Student: The target is UPF0237 protein E7317_01275, from Clostridia: MNEQKKAVVSILGADRKGIIAAVTRVLYEYDVNILDISQTIVSGLFSMILIADISSEHCVFEELKNSLTALGEKLNVQIRIQRSEIFEAMHQI

The starting antibody Fv, numbered sequentially along each chain: VH: QVQLVQSGAEVKKPGSSVKVSCKASGYTFTSYLTHWVRQAPGQGLEWMGWIRSSNGDTQYNEKFKGRVTITADKSTSTAYMELSSLRSEDTAVYYCARYYDGKEYWGQGTTVTVSS VL: DIQMTQSPSSLSASVGDRVTITCKASQNIFGLLAWYQQKPGKAPKSLISSFNELQSGVPSRFSGSGSGTDFTLTISSLQPEDFATYFCQQLREVRMTFGQGTKVEIK

A model of the two together, with the target as the first chain:
Amino acid sequence: MNEQKKAVVSILGADRKGIIAAVTRVLYEYDVNILDISQTIVSGLFSMILIADISSEHCVFEELKNSLTALGEKLNVQIRIQRSEIFEAMHQI
Amino acid sequence: QVQLVQSGAEVKKPGSSVKVSCKASGYTFTSYLTHWVRQAPGQGLEWMGWIRSSNGDTQYNEKFKGRVTITADKSTSTAYMELSSLRSEDTAVYYCARYYDGKEYWGQGTTVTVSS
Amino acid sequence: DIQMTQSPSSLSASVGDRVTITCKASQNIFGLLAWYQQKPGKAPKSLISSFNELQSGVPSRFSGSGSGTDFTLTISSLQPEDFATYFCQQLREVRMTFGQGTKVEIK
């Protein structure tokens, strides 16, 4: 049985270059590899979906979530992370 | 300013062990993974593993399994890499490095020579 | 894990030449690539992050480009201090993997 664990990181804001680099740094601290990134701009809103591999035994999800929330506050963007168990059928969004 | 200062060069015999130190300054040591990378003469860079110094978690390149141990001392902001059962092909320059979104900082390197 | 293949392994060039070095990843790395310069006896020096962002103090003759799996480092007019070995590194995964290096030698 495959036990790979994934999470969806979503980012919504008015702008901001450098967001991918800042998010990557936080992910790296928790041994989280990036599986996919998709981004778009709709009506002046920047939206990004990042698929993260959170399978590592070194990844403490609640600490990662708190760190990403804090990063969002610092950068003045909304950052959310959700485990993808409920989205398994939609992994290719 | 961010600095990673490594211990001095070592000459070792086959079958022995070496322990290289890496003292960090100018940043919060426990906020970043510390990586160890080596470079044999005339060769490319080879990742050995990382440590999260805040809690001691490690991950190793499977090539070195059973021979490499990476540790850290938070009180001195120092990481260590120990390589055991040394062979002549372990002759290399060993580096510690801190990852940061494309602004990696490297120690000066420690030359380890394994010869009889 | 993600393998990085760099080409050429070495090249000879004259001062003033345009030099191009390529790096290919085994999987999409989403622009998460760094370039390093290494001179003999020295640790690698970071040149470029995020495939095209020059580090502070790096001359503008250095540039990076690419997408997906294919990336290029360009030196627009080679200078005497640029004779060194250049490495790429992927930054998508926490374990580090590097290109084999490209040695740039004076002709």

None of these binders has been made or tested; all structures and binding effects are predictions.

Does H:Tyr32 to His, in CDR-H1, make this a better binder?

Tutor: Yes, a far better one, by prediction. The tyrosine lies against target Arg25, while histidine rests on Glu29 in the same helix. CDR-H3 gives up several packing contacts but gains salt bridges, H:Asp101 to target Lys74 and H:Glu104 to Arg25. The smaller ring may make room for this pairing. This candidate becomes the parent.

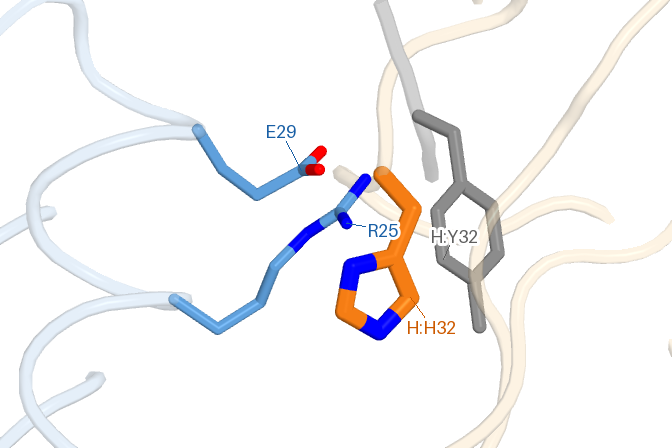
H:Tyr32 to His near target Arg25 and Glu29, with the old side chain gray, the new one orange and target residues blue. In every panel, a dashed line is a polar contact in that particular model; the discussion ignores those that don't recur across predictions.

Student: Do L:Arg92 to Lys and L:Glu93 to Gln, in CDR-L3, weaken binding?

Tutor: No, they are predicted to strengthen it. Lysine keeps arginine's hydrogen bond to target Asn33 but loses the one to Ile34's backbone. Glutamine, like glutamate, only grazes Tyr28, and it leaves Asn33. Removing a negative charge might suit a surface carrying Asp31 and Asp36, but neither mutation is isolated. Both carry forward.

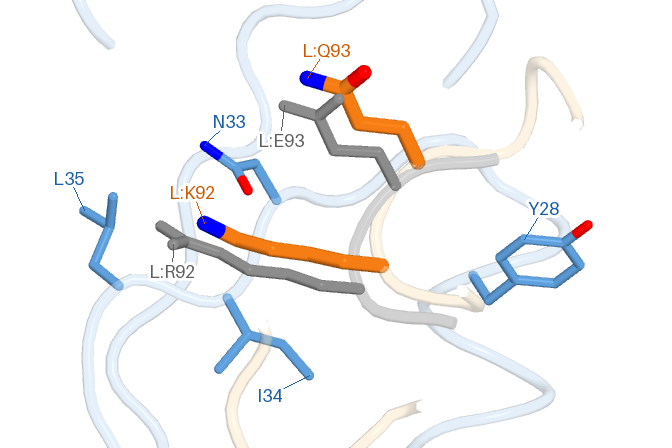
L:Arg92 to Lys and L:Glu93 to Gln, with target Tyr28, Asn33, Ile34 and Leu35.

Student: Is H:Tyr99 to Val, in CDR-H3, likely to gain or lose affinity?

Tutor: Likely to lose a great deal. Valine still packs against target Arg25 and adds Tyr28, while L:Leu91 moves from Tyr28 to Arg25. An aromatic face can stack against arginine, so a small branched side chain may be a poor substitute even when contact persists.

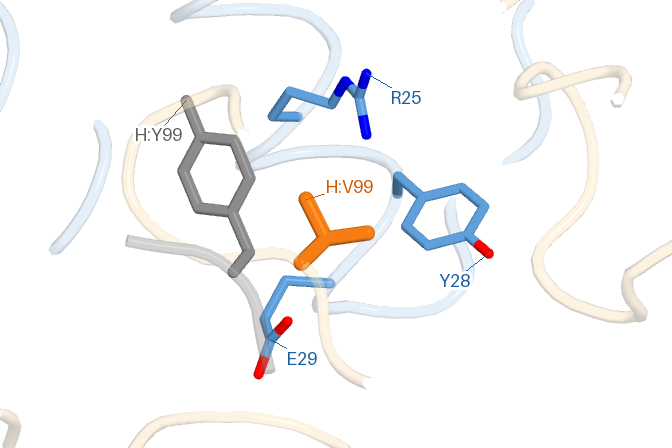
H:Tyr99 to Val, with target Arg25, Tyr28 and Glu29.

Student: Do L:Phe30 to Leu, in CDR-L1, and L:Gln93 to Leu render the binder less effective?

Tutor: Yes, far less effective in the model. Phenylalanine covers the target strand from Ile34 to Ile37; leucine reaches only Asp36 and Ile37. L:Leu93 settles against Asn33, and the pose shifts. Reduced strand coverage is a plausible cause, though either mutation could contribute.

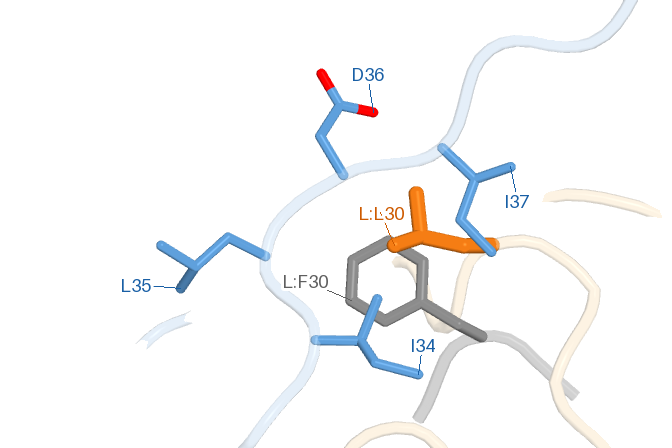
L:Phe30 to Leu, with target Ile34, Leu35, Asp36 and Ile37.

Student: Say whether H:Ser31 to Arg with H:Asp101 to Asn raises binding.

Tutor: It doesn't; predicted binding falls sharply. Serine skims target Glu29, and arginine merely extends that light touch to Tyr30 and Ser67. Asparagine reduces the Lys74 salt bridge to a hydrogen bond, and H:Glu104 loses its bridge to Arg25. Losing both charge pairs could explain the fall.

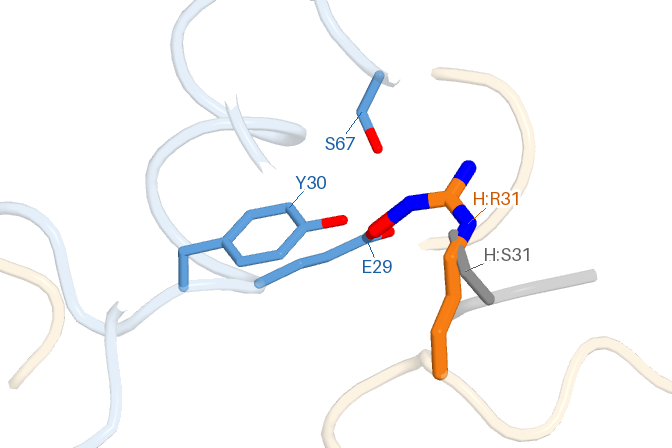
H:Ser31 to Arg, with target Glu29, Tyr30 and Ser67.

Student: Do H:Ser31 to Asn and L:Val94 to Ala make a better binder?

Tutor: No, the prediction is about the same. Asparagine gains a hydrogen bond to target Tyr30, while the shorter alanine keeps valine's contact with Tyr28 but loses Asp31. The effects may cancel, or both may be minor. The parent stays.

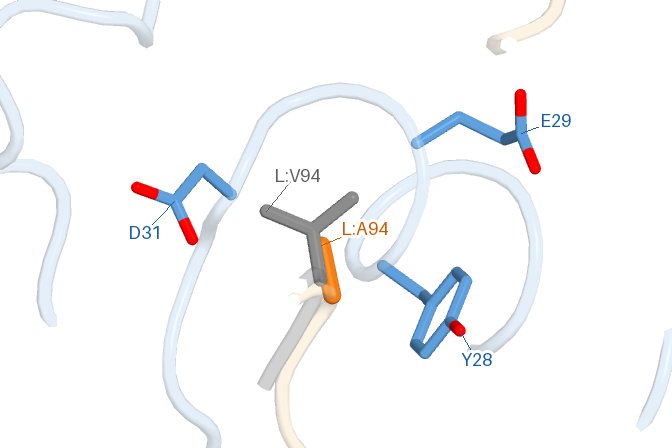
L:Val94 to Ala, with target Tyr28, Glu29 and Asp31.

Student: Does H:Tyr99 to Asp weaken binding?

Tutor: Yes, severely, according to the model. Tyrosine's packing on target Arg25 gives way to a complex that cannot be placed with confidence. An acid might seem a natural partner for arginine, but H:Glu104 already fills that role, and the ring's broad surface is probably missed.

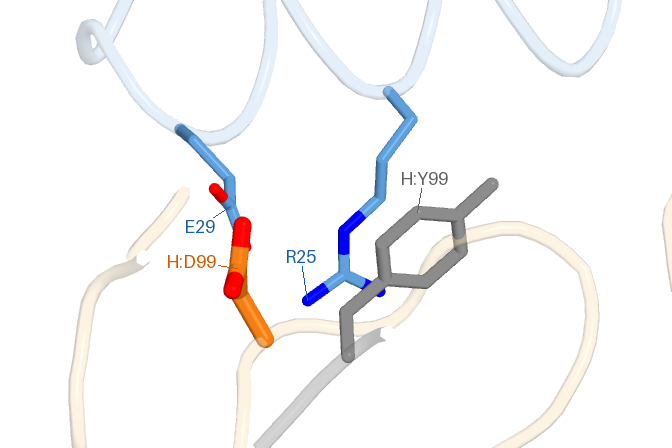
H:Tyr99 to Asp, overlaid on the parent's pose, with target Arg25 and Glu29.

Student: Is H:Asp57 to Leu, in CDR-H2, together with H:Asp101 to Leu likely to gain or lose affinity?

Tutor: Likely to lose it. H:Leu57 still leans on target His58, in a loop, but cannot hydrogen-bond to it as aspartate does. H:Leu101 only brushes Lys74, with no salt bridge, and H:His32 loses a hydrogen bond to Glu29. These sites seem to favor polar partners, though the cost cannot be divided between them.

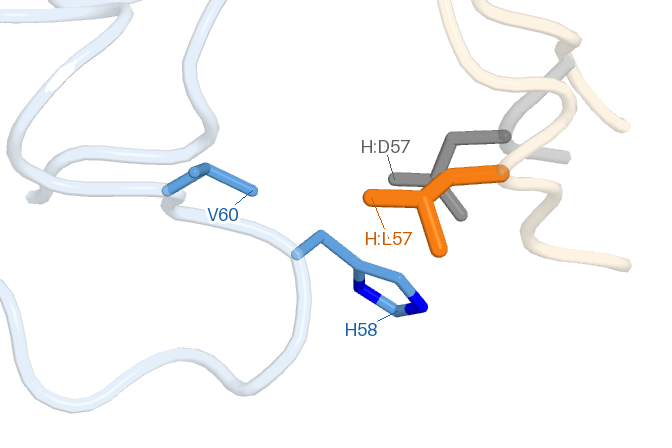
H:Asp57 to Leu, with target His58 and Val60.

Student: Do H:Asn55 to Tyr, in CDR-H2, and H:Tyr99 to Gln render the binder less effective?

Tutor: Yes, the predicted loss is large, and no reliable pose emerges. In the parent, H:Asn55 hardly reaches target Glu63, whereas H:Tyr99 rests on Arg25. The earlier substitutions make the missing ring at 99 the likelier cause, but added bulk at 55 may also hurt.

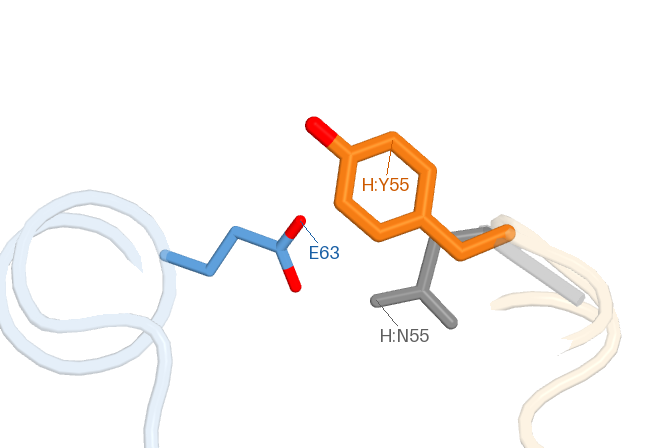
H:Asn55 to Tyr, overlaid on the parent's pose, with target Glu63.

Student: Say whether H:Glu104 to Asp, in CDR-H3, raises binding.

Tutor: It doesn't; computed binding is flat. The shorter acid still forms the salt bridge with target Arg25, which probably preserves what matters. New hydrogen bonds from H:Ser31 to Tyr30 and from H:Arg52 to His58's backbone bring no clear benefit. The parent keeps glutamate.

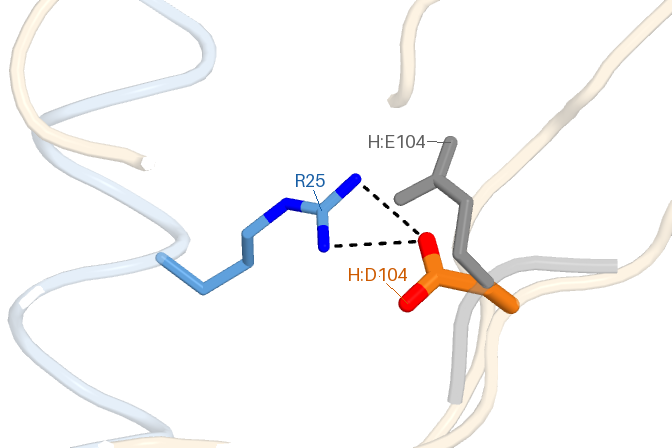
H:Glu104 to Asp, with target Arg25.

Student: Does H:Arg52 to Tyr, in CDR-H2, make a better binder?

Tutor: No, a far worse one by prediction. Arginine hydrogen-bonds to the backbone of target Glu29 and lies against Tyr30; with tyrosine, the model finds no convincing pose. Exposed carbonyls at a helix end suit a long, positive hydrogen-bond donor, which a rigid ring probably cannot imitate.

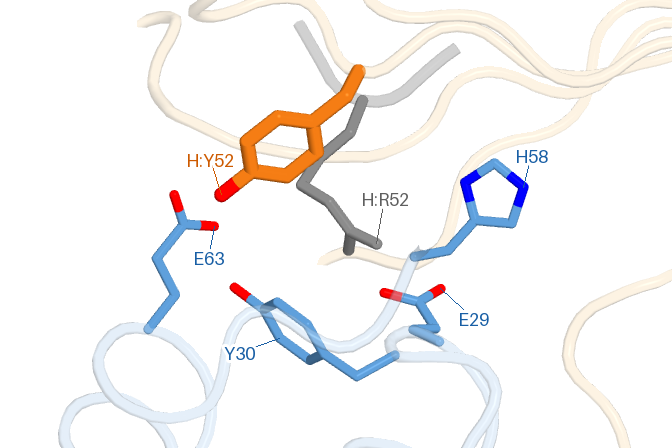
H:Arg52 to Tyr, overlaid on the parent's pose, with target Glu29, Tyr30, His58 and Glu63.

Student: Do L:Leu33 to Val, in CDR-L1, and L:Val94 to Pro weaken binding?

Tutor: No, predicted binding strengthens. Neither residue at L:33 makes lasting target contact, and proline packs on target Tyr28 and Asp31 as valine does. Elsewhere, L:Phe51 gains packing on Ile20 and Thr24, and H:Arg52 bonds to His58's backbone, although H:His32 loses its hydrogen bond to Glu29. Proline may stiffen its loop, or L:Val33 may reposition neighbors. The pair enters the parent.

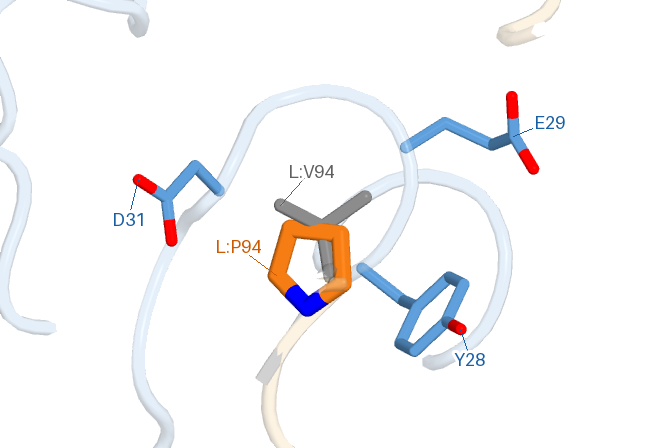
L:Val94 to Pro, with target Tyr28, Glu29 and Asp31.

Student: Is H:Tyr99 to Glu likely to gain or lose affinity?

Tutor: Likely to lose heavily. Without the ring against target Arg25, the pose is again uncertain. Glutamate's extra reach does not rescue an acid here, which suggests that this position needs aromatic packing more than opposite charge.

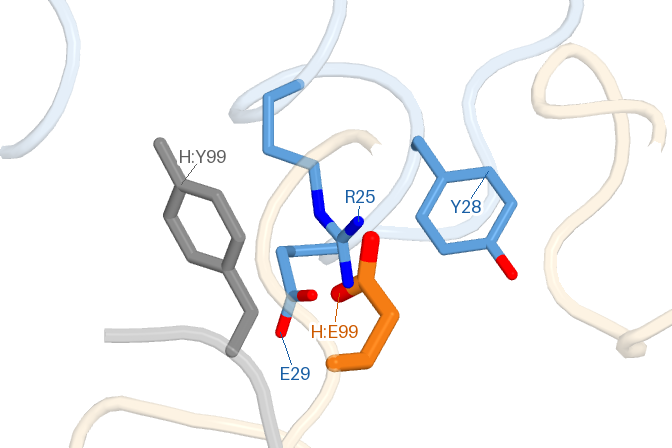
H:Tyr99 to Glu, overlaid on the parent's pose, with target Arg25, Tyr28 and Glu29.

Student: Does H:Thr58 to Ile, in CDR-H2, render the binder less effective?

Tutor: No, it is predicted to be about equally effective. Both residues make only glancing contact with target His58, so extra hydrophobic surface probably has little to bury against. H:Arg52 loses its bond to His58's backbone without evident cost. The parent keeps threonine.

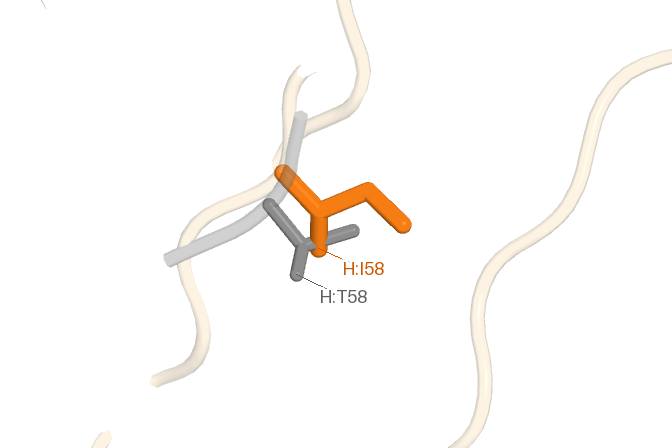
H:Thr58 to Ile, with no target residue close enough to draw.

Student: Say whether H:Thr58 to Val with H:Glu104 to Asp raises binding.

Tutor: It doesn't; it lowers predicted binding greatly. Valine remains marginal at target His58, but this time aspartate fails to hold Arg25, and L:Phe51 slips off Thr24. Since aspartate alone was tolerated in an earlier parent, its shorter reach may suffice only in some settings. A contribution from valine cannot be excluded.

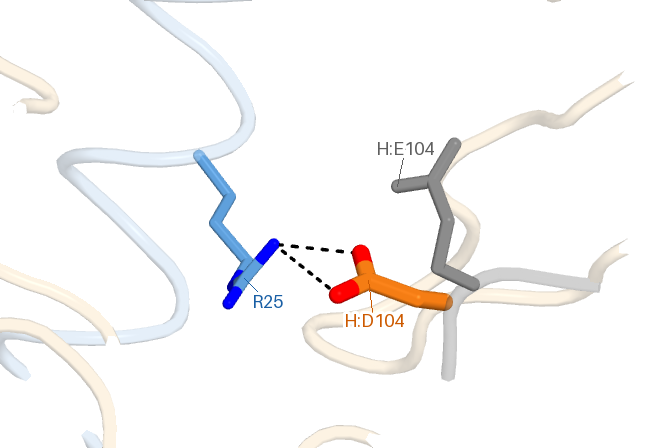
H:Glu104 to Asp, with target Arg25.

Student: Which design is best overall?

Tutor: The parent carrying H:Tyr32 to His, L:Leu33 to Val, L:Arg92 to Lys, L:Glu93 to Gln and L:Val94 to Pro. It is predicted to bind far better than the start, with a confidently modelled interface.

Its sequence is: VH: QVQLVQSGAEVKKPGSSVKVSCKASGYTFTSHLTHWVRQAPGQGLEWMGWIRSSNGDTQYNEKFKGRVTITADKSTSTAYMELSSLRSEDTAVYYCARYYDGKEYWGQGTTVTVSS VL: DIQMTQSPSSLSASVGDRVTITCKASQNIFGLVAWYQQKPGKAPKSLISSFNELQSGVPSRFSGSGSGTDFTLTISSLQPEDFATYFCQQLKQPRMTFGQGTKVEIK

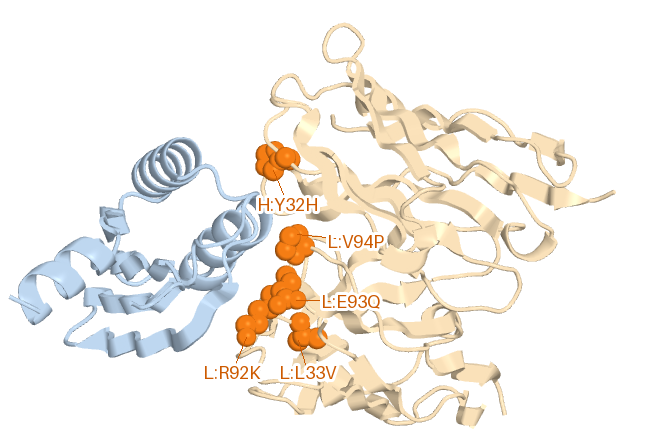
The whole final complex, with the target pale blue, the binder pale orange and side chains that differ from the start as orange spheres.

Student: What does this target want from a binder?

Tutor: Along the target helix, the predictions favor aromatic H:Tyr99 and acidic H:Glu104 against Arg25, histidine over tyrosine at H:32 beside Glu29, and H:Arg52 donating a hydrogen bond to Glu29's backbone. L:Leu91 and L:Pro94 supply nonpolar packing for Tyr28, and L:Phe51 covers Ile20 and Thr24.

Beyond that helix, they appear to favor a broad ring at L:30 over the Ile34 to Ile37 strand, acidic H:Asp101 for Lys74 and hydrogen-bonding H:Asp57 for His58, though those positions change only in paired mutations.

They argue against small or acidic replacements for H:Tyr99, tyrosine at H:52, and combinations that break the salt bridges to Arg25 or Lys74. Extra hydrophobic bulk at the peripheral H:58 offers no predicted gain.